Scientist: The target is a DUF1307 domain-containing protein from Breznakia.

Target sequence: MIKKTDNIKKYTFYLLILIFLVSCDSASGEQICTMNTADKEIKEKVYYKDEEIIKREVITKYLNRNDEDIHGLKKDLEANYEQALKDIPYITVNITIENDVVIVSEIIEYNEKSINIISPSVSFLKREEYINKLQKRGYNCD

Starting binder: SEREEILEAIYEEVREIDLTDNAGLDAILEKHLGPLSRKLDALVVQSPSMANPEEFVDALEDILDQ

Computed backbone of the complex, before any changes:
């Protein structure tokens, strides 16, 4: 009897290895967490590479404010962010008003230069740990 | 513990202000933590995008655990 079975297992094994090699690209992804309170709607997109957080994009909508308060809120937020961000270039903030809602868009970048400035906890670097913390705080995460 | 008492005191004051009040947050942190508050600028900058005072204090606790 010839050893056809051994050759078939060998080729199956090589095909499985080849599939894994094709799938060995850097594992990058994103995960979305949301939170709704009486006065805020928060959508946070967590970008990660190899299970480490590399960027967070946070959109916060301030709800249930009258028209006079909306413009005051935007002005106050702009003044606070302008002062606070002069020494923190790894955080970008954009504040707009759309349909009488103040929208704060914040981008936080995580890298070797920024980590000691913007993420004081190592646990913020690990996607699973950070997502679990958000879920314990009441966020709904994908 | 003394750290837990400090965090509780900070929480009680933070819950009384808007998280968009960066100057108020800075003052509360300086009052309870003194010079250590100078390391917390990034936390305060991120506070307007936090859901509630509990999230702020939880993030602060993570910093203090380092």

All the structures and binding outcomes here are computed predictions rather than measurements.

The first mutant combines Pro53Ala and Ala59Gln in the binder's fourth helix. Pro53 has no lasting target contact, and Ala59 only grazes the target's Arg137. Does the pair improve binding?

Colleague: Yes, predicted binding goes up, and this mutant becomes the incumbent. Neither new residue holds a steady contact, so the interface doesn't explain the gain, and neither edit can take the credit yet.

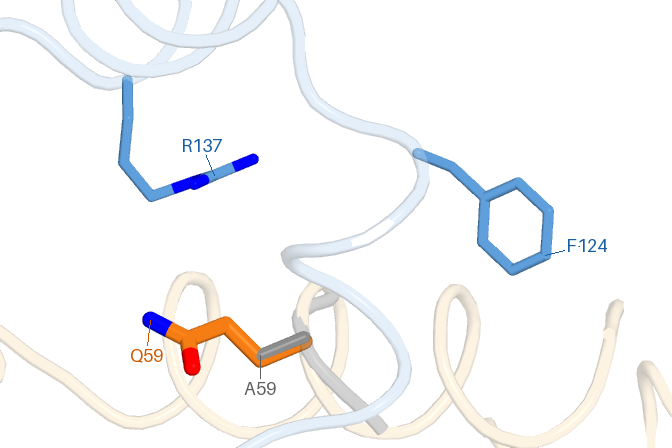
Ala59Gln near the target's Phe124 and Arg137, with the old side chain gray, the new one orange and target residues blue. Throughout, dashed lines are the polar contacts of just the one model drawn; a bond that most other predictions lack is treated as absent in the text.

Scientist: The binder's Ala51, in a loop, rests against the target's Met35. Should Ala51Met be considered a downgrade from the incumbent?

Colleague: Yes, a large predicted downgrade. The mutant has no reliable placement on the target. Methionine is much longer than alanine, so I infer that space beside Met35 is limited.

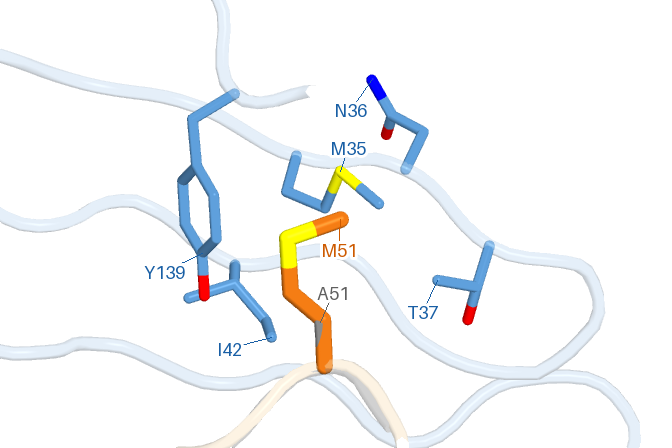
Ala51Met overlaid on the incumbent's pose, near the target's Met35, Thr37, Ile42 and Tyr139.

Scientist: Asp62, in the binder's fourth helix, forms a salt bridge with the target's Lys133. Which way does Asp62Asn shift affinity?

Colleague: Downward; predicted affinity drops sharply, and the binding mode becomes uncertain. Asparagine keeps roughly the same shape but has no charge, which suggests that the attraction to the lysine is what matters.

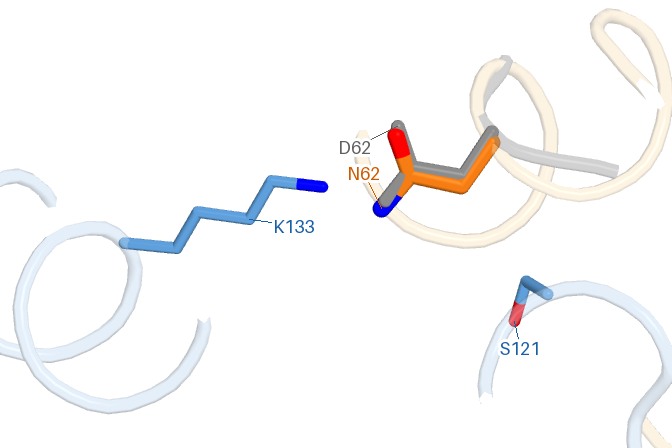
Asp62Asn overlaid on the incumbent's pose, with the target's Ser121 and Lys133.

Scientist: The binder's loop residue Asn52 brushes the target's Met35, and its terminal Gln66 lies against the target's Phe124. True or false: Asn52Ala with Gln66Thr weakens binding.

Colleague: True, it is predicted to become much weaker, with no dependable docked structure. Asparagine often stabilizes the start of a helix, so losing Asn52 might disturb the binder's own shape. But the edits come together, and either could be responsible.

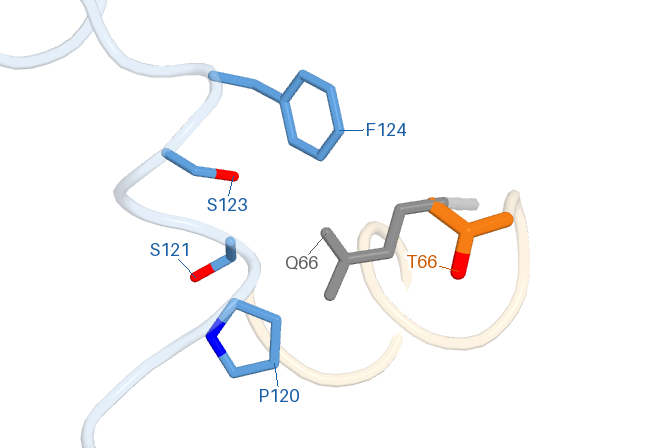
Gln66Thr overlaid on the incumbent's pose, near the target's Pro120, Ser121, Ser123 and Phe124.

Scientist: Glu55, in the binder's fourth helix, sits against the target's Arg137 and Tyr139 and hydrogen-bonds to that tyrosine. Does Glu55Trp bind better?

Colleague: No, it is predicted to bind far worse, and no convincing complex emerges. Tryptophan puts a bulky, neutral ring where a carboxylate accepted a hydrogen bond beside a positive charge. Both size and chemistry probably count against it.

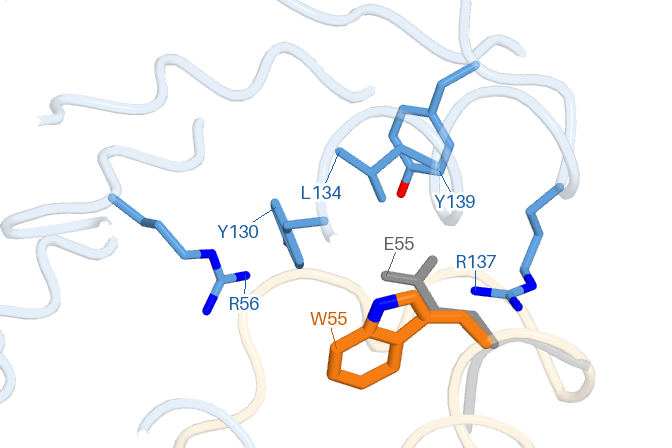
Glu55Trp overlaid on the incumbent's pose, among the target's Tyr130, Leu134, Arg137 and Tyr139.

Scientist: Glu55Asp shortens that same side chain facing Arg137 and Tyr139. It comes with Ile63Gln, in the same helix, where the isoleucine lightly touches the target's Ser121. Is this mutant a downgrade?

Colleague: Yes, a severe one in the predictions, leaving the binder's position unresolved. Aspartate may be too short to reach Tyr139, and glutamine may remove useful hydrophobic packing within the binder. This mutant can't separate those possibilities.

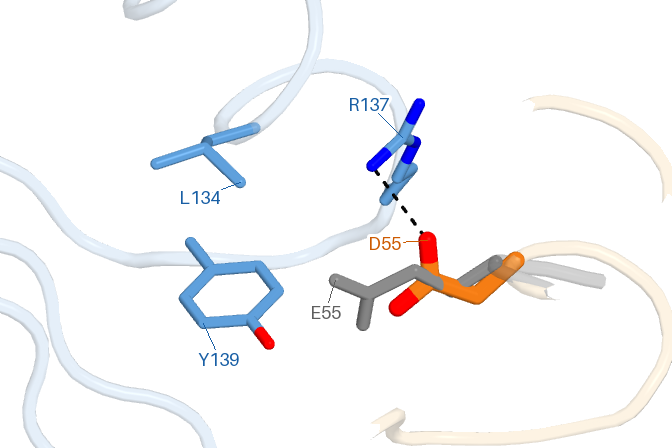
Glu55Asp with the target's Leu134, Arg137 and Tyr139.

Scientist: The binder's Asp18, in a loop, makes a salt bridge to the target's Arg65. In which direction does Asp18Lys move affinity?

Colleague: Steeply downward, as modelled, with no trustworthy arrangement of the two chains. The edit reverses the charge, so attraction to Arg65 probably turns into repulsion.

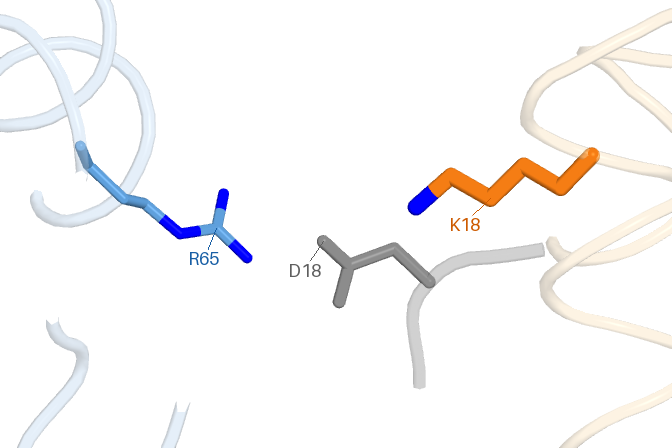
Asp18Lys overlaid on the incumbent's pose, beside the target's Arg65.

Scientist: Now Glu55Asp is paired with Asp58Tyr. Glu55 contacts the target's Arg137 and Tyr139, while Asp58, a helical turn along, forms a salt bridge with Arg137. True or false: this makes a weaker binder.

Colleague: True, predicted binding weakens. Asp55 forms a salt bridge with Arg137 but loses Tyr139. Tyr58 lies along the target's Lys133, Lys136 and Arg137, with no charge to pair with them. Elsewhere, the binder's Pro48 gains a backbone hydrogen bond to the target's Lys40, while its Gln46 and Ser49 lose the target's Arg56 and Val58, respectively. The new contacts apparently don't repay the losses, though neither edit can be blamed alone.

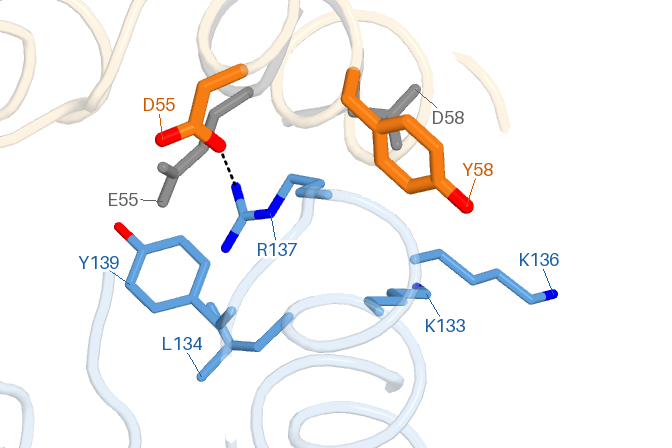
Glu55Asp and Asp58Tyr with the target's Lys133, Lys136, Arg137 and Tyr139.

Scientist: Pro48, in the binder's third helix, nestles against the target's Leu77, and its backbone hydrogen-bonds to the target's Tyr62. Does Pro48His strengthen binding?

Colleague: No, the prediction is much weaker binding, without a credible docked position. Histidine's larger, polar ring may crowd this site and keep the backbone from approaching Tyr62.

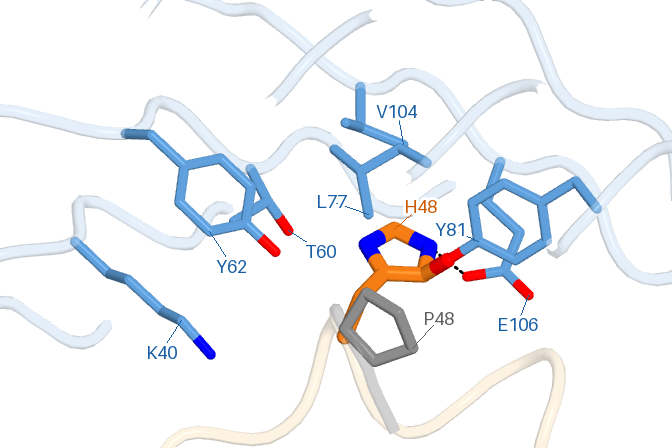
Pro48His among the target's Lys40, Tyr62, Leu77, Tyr81 and Glu106.

Scientist: And Pro48Ala, replacing that same proline beside the target's Leu77 and Tyr62? Should we count it as a downgrade?

Colleague: No, it is a predicted upgrade and becomes the incumbent. Ala48 keeps the backbone hydrogen bond to Tyr62, although the Leu77 contact goes. The binder's Gln46 also loses its hydrogen bond to the target's Arg56, and its Ser49 leaves the target's Val58. Those losses don't explain a gain. Taken with histidine, the result suggests a preference for a small residue, and alanine may suit the helix better than proline.

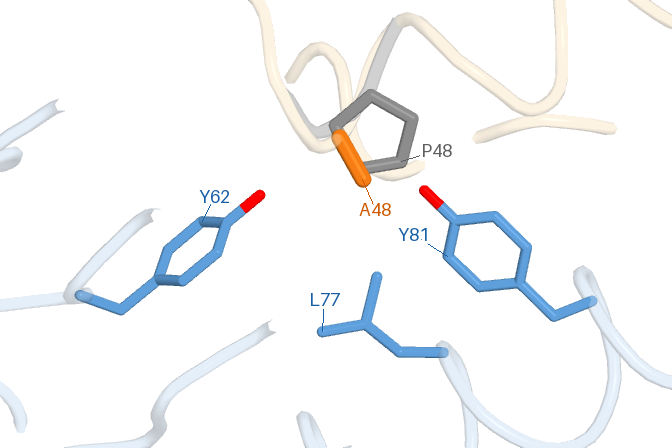
Pro48Ala with the target's Tyr62, Leu77 and Tyr81.

Scientist: Asn22, in the binder's second helix, leans on the target's Asn80. Which way does Asn22Thr take affinity?

Colleague: Downward; predicted affinity falls. Thr22 still touches Asn80 and even adds a hydrogen bond to it, so the contacts don't account for the decline. Threonine's branching close to the backbone may fit this helix less well.

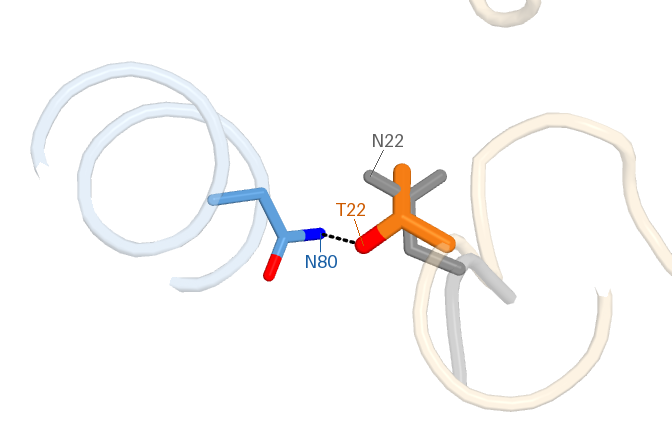
Asn22Thr beside the target's Asn80.

Scientist: Val45, in the binder's third helix, fits against the target's Asn80, Tyr81 and Ala84, with a backbone hydrogen bond to Tyr81. True or false: Val45Thr weakens binding.

Colleague: True, it is expected to become far weaker, and the model no longer settles on a complex. Threonine has nearly valine's shape but swaps a methyl for a hydroxyl. The likely cost is burying a polar group against a largely nonpolar surface.

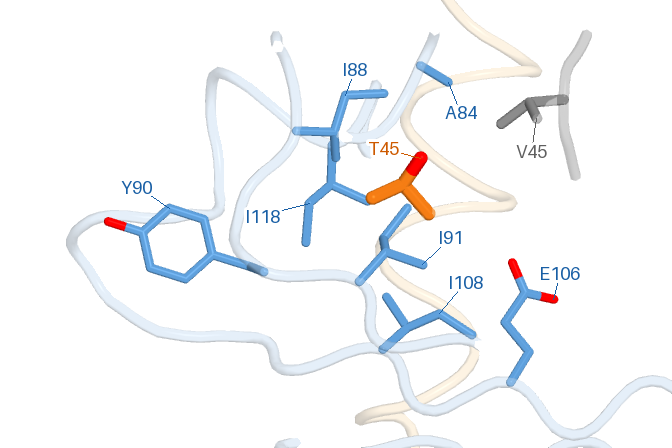
Val45Thr overlaid on the incumbent's pose, near the target's Ala84, Ile88, Ile91 and Ile118.

Scientist: Back to the binder's Ala51, which touches the target's Met35. Does Ala51Val improve binding?

Colleague: No, it is predicted to bind worse. Val51 keeps Met35 and also reaches the target's Ile42. However, the binder's Glu55 stops resting against the target's Tyr139, and its Asp62 loses a salt bridge that the incumbent makes with the target's Arg137. Extra bulk may nudge the fourth helix out of place, which would fit methionine's larger penalty.

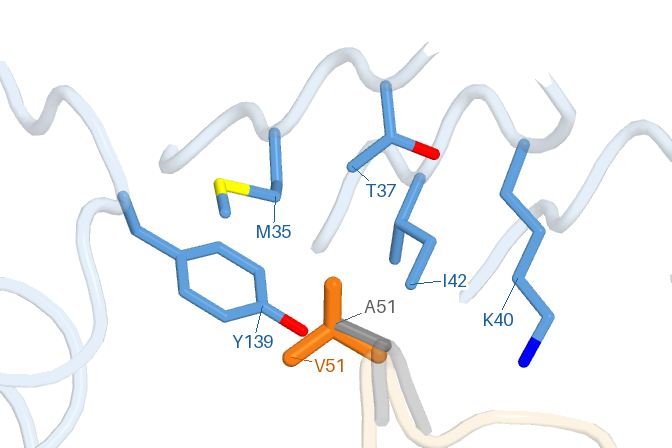
Ala51Val with the target's Met35, Thr37, Ile42 and Tyr139.

Scientist: Asp18Glu changes the binder's loop residue that pairs with the target's Arg65. Would that be a step down from the incumbent?

Colleague: Yes, a big predicted step down, with the docking left in doubt. Glutamate keeps the charge and adds just one methylene, so charge alone seems insufficient. Aspartate's shorter reach may position the salt bridge or support the loop's shape, and lysine offers neither that length nor that charge.

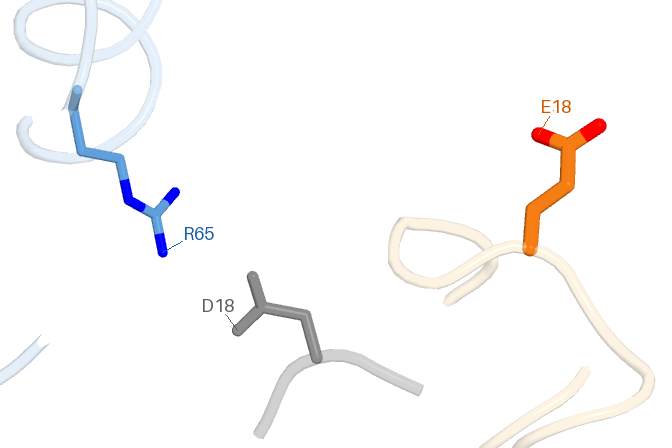
Asp18Glu overlaid on the incumbent's pose, beside the target's Arg65.

Scientist: In the incumbent, Gln59 of the fourth helix now touches and hydrogen-bonds to the target's Ser121. Where does the reversion Gln59Ala send affinity?

Colleague: Far downward in the predictions, and the complex loses its well-defined arrangement. Alanine can neither reach as far nor make that side-chain hydrogen bond. This isolates glutamine's value in the current design and hints that it helped in the first mutant, though it doesn't tell us what Ala53 contributes.

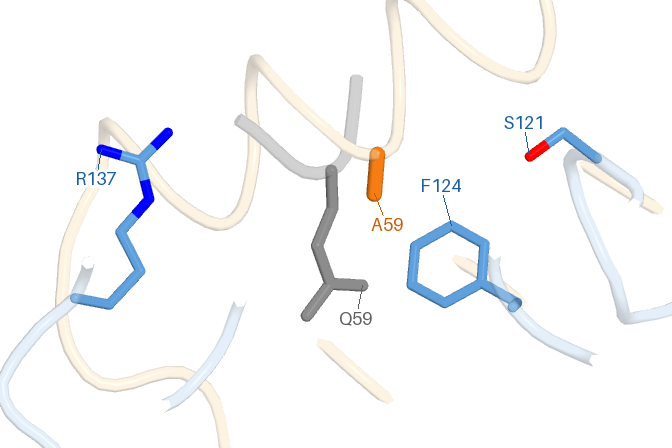
Gln59Ala with the target's Ser121, Phe124 and Arg137.

Scientist: The binder's terminal Gln66 now hydrogen-bonds to the backbone of the target's Pro120. True or false: Gln66Lys makes a weaker binder.

Colleague: False; predicted binding barely shifts, and the incumbent stays. Lys66 gives up that bond and only skims the target's Asn116 and Ser123. A chain end is often mobile, so its contacts may be worth little. That casts some suspicion on Asn52Ala in the earlier pair, although threonine at 66 could behave differently from lysine.

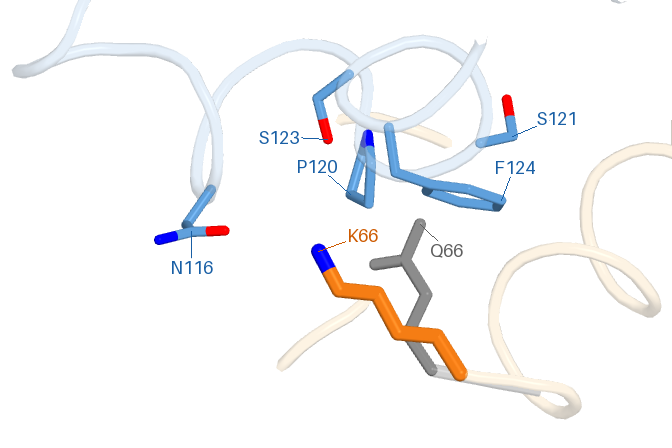
Gln66Lys near the target's Asn116, Pro120, Ser123 and Phe124.

Scientist: Ala42, in the binder's third helix, contacts the target's Ile118. Does Ala42Ile bind better?

Colleague: Yes, predicted binding rises, and the edit is kept. The binder's new Ile42 retains Ile118 and extends to the target's Ile88, probably filling hydrophobic space that alanine leaves open. The binder's Ser49 also gains a hydrogen bond to the target's Tyr81. Meanwhile, the binder's Thr20 loses its backbone hydrogen bond to the target's Asn80, and its Asp58 no longer lies against the target's Arg137, though their salt bridge remains.

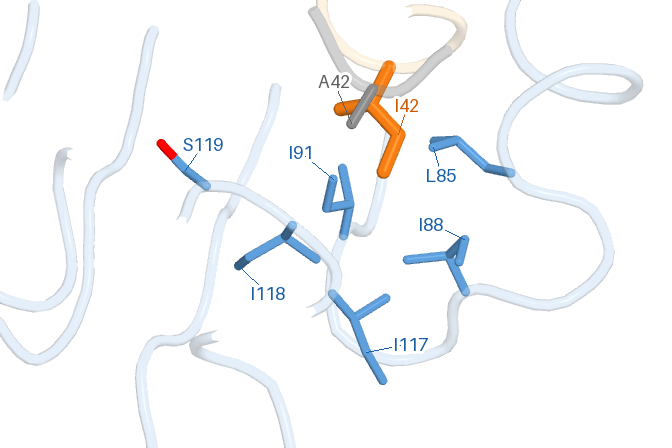
Ala42Ile among the target's Leu85, Ile88, Ile91 and Ile118.

Scientist: Which design is best overall?

Colleague: That last mutant, carrying Ala42Ile, Pro48Ala, Pro53Ala and Ala59Gln. It is predicted to bind far better than the starting design, and its interface is modelled with confidence.

Final binder: SEREEILEAIYEEVREIDLTDNAGLDAILEKHLGPLSRKLDILVVQSASMANAEEFVDQLEDILDQ

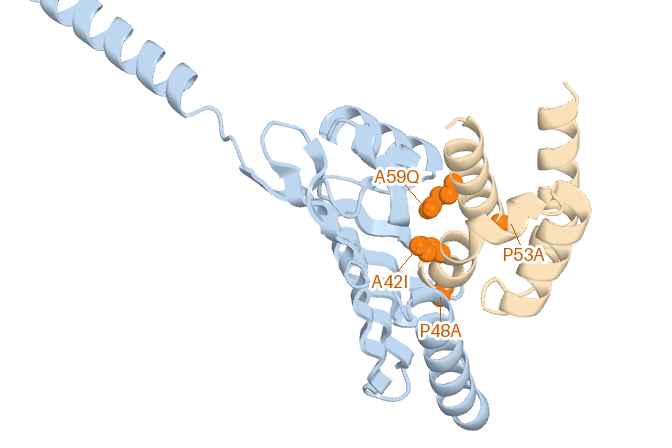
The final complex, with the target pale blue, the binder pale orange and side chains that differ from the start as orange spheres.

Scientist: So what does this target want from a binder?

Colleague: The predictions favor nonpolar side chains on the binder's third helix: isoleucine at 42 against the target's Ile88 and Ile118, and valine at 45 against its Tyr81 and Ala84. They favor small alanines at 48, whose backbone bonds to the target's Tyr62, and at 51, beside its Met35. The binder's Thr20, against the target's Tyr62, Leu73 and Leu77, also supports the modelled interface, though no mutant tests it.

Around these, they favor acids facing the target's positive charges: Asp18 for Arg65, Glu55 for Arg137 and neighboring Tyr139, and Asp62 for Lys133 and Arg137. Asp58 also pairs with Arg137, but its value is never isolated. Asn22 is preferred to threonine, and Gln59 to alanine, even though Gln59 shows no steady contact in the final complex. Position 66 tolerates lysine.

The predictions argue against bulk at 48, 51 or 55, a hydroxyl at 45, losing the charge at 62, and lengthening or reversing the acid at 18. An added contact is not enough if the side chain fits its surroundings less well.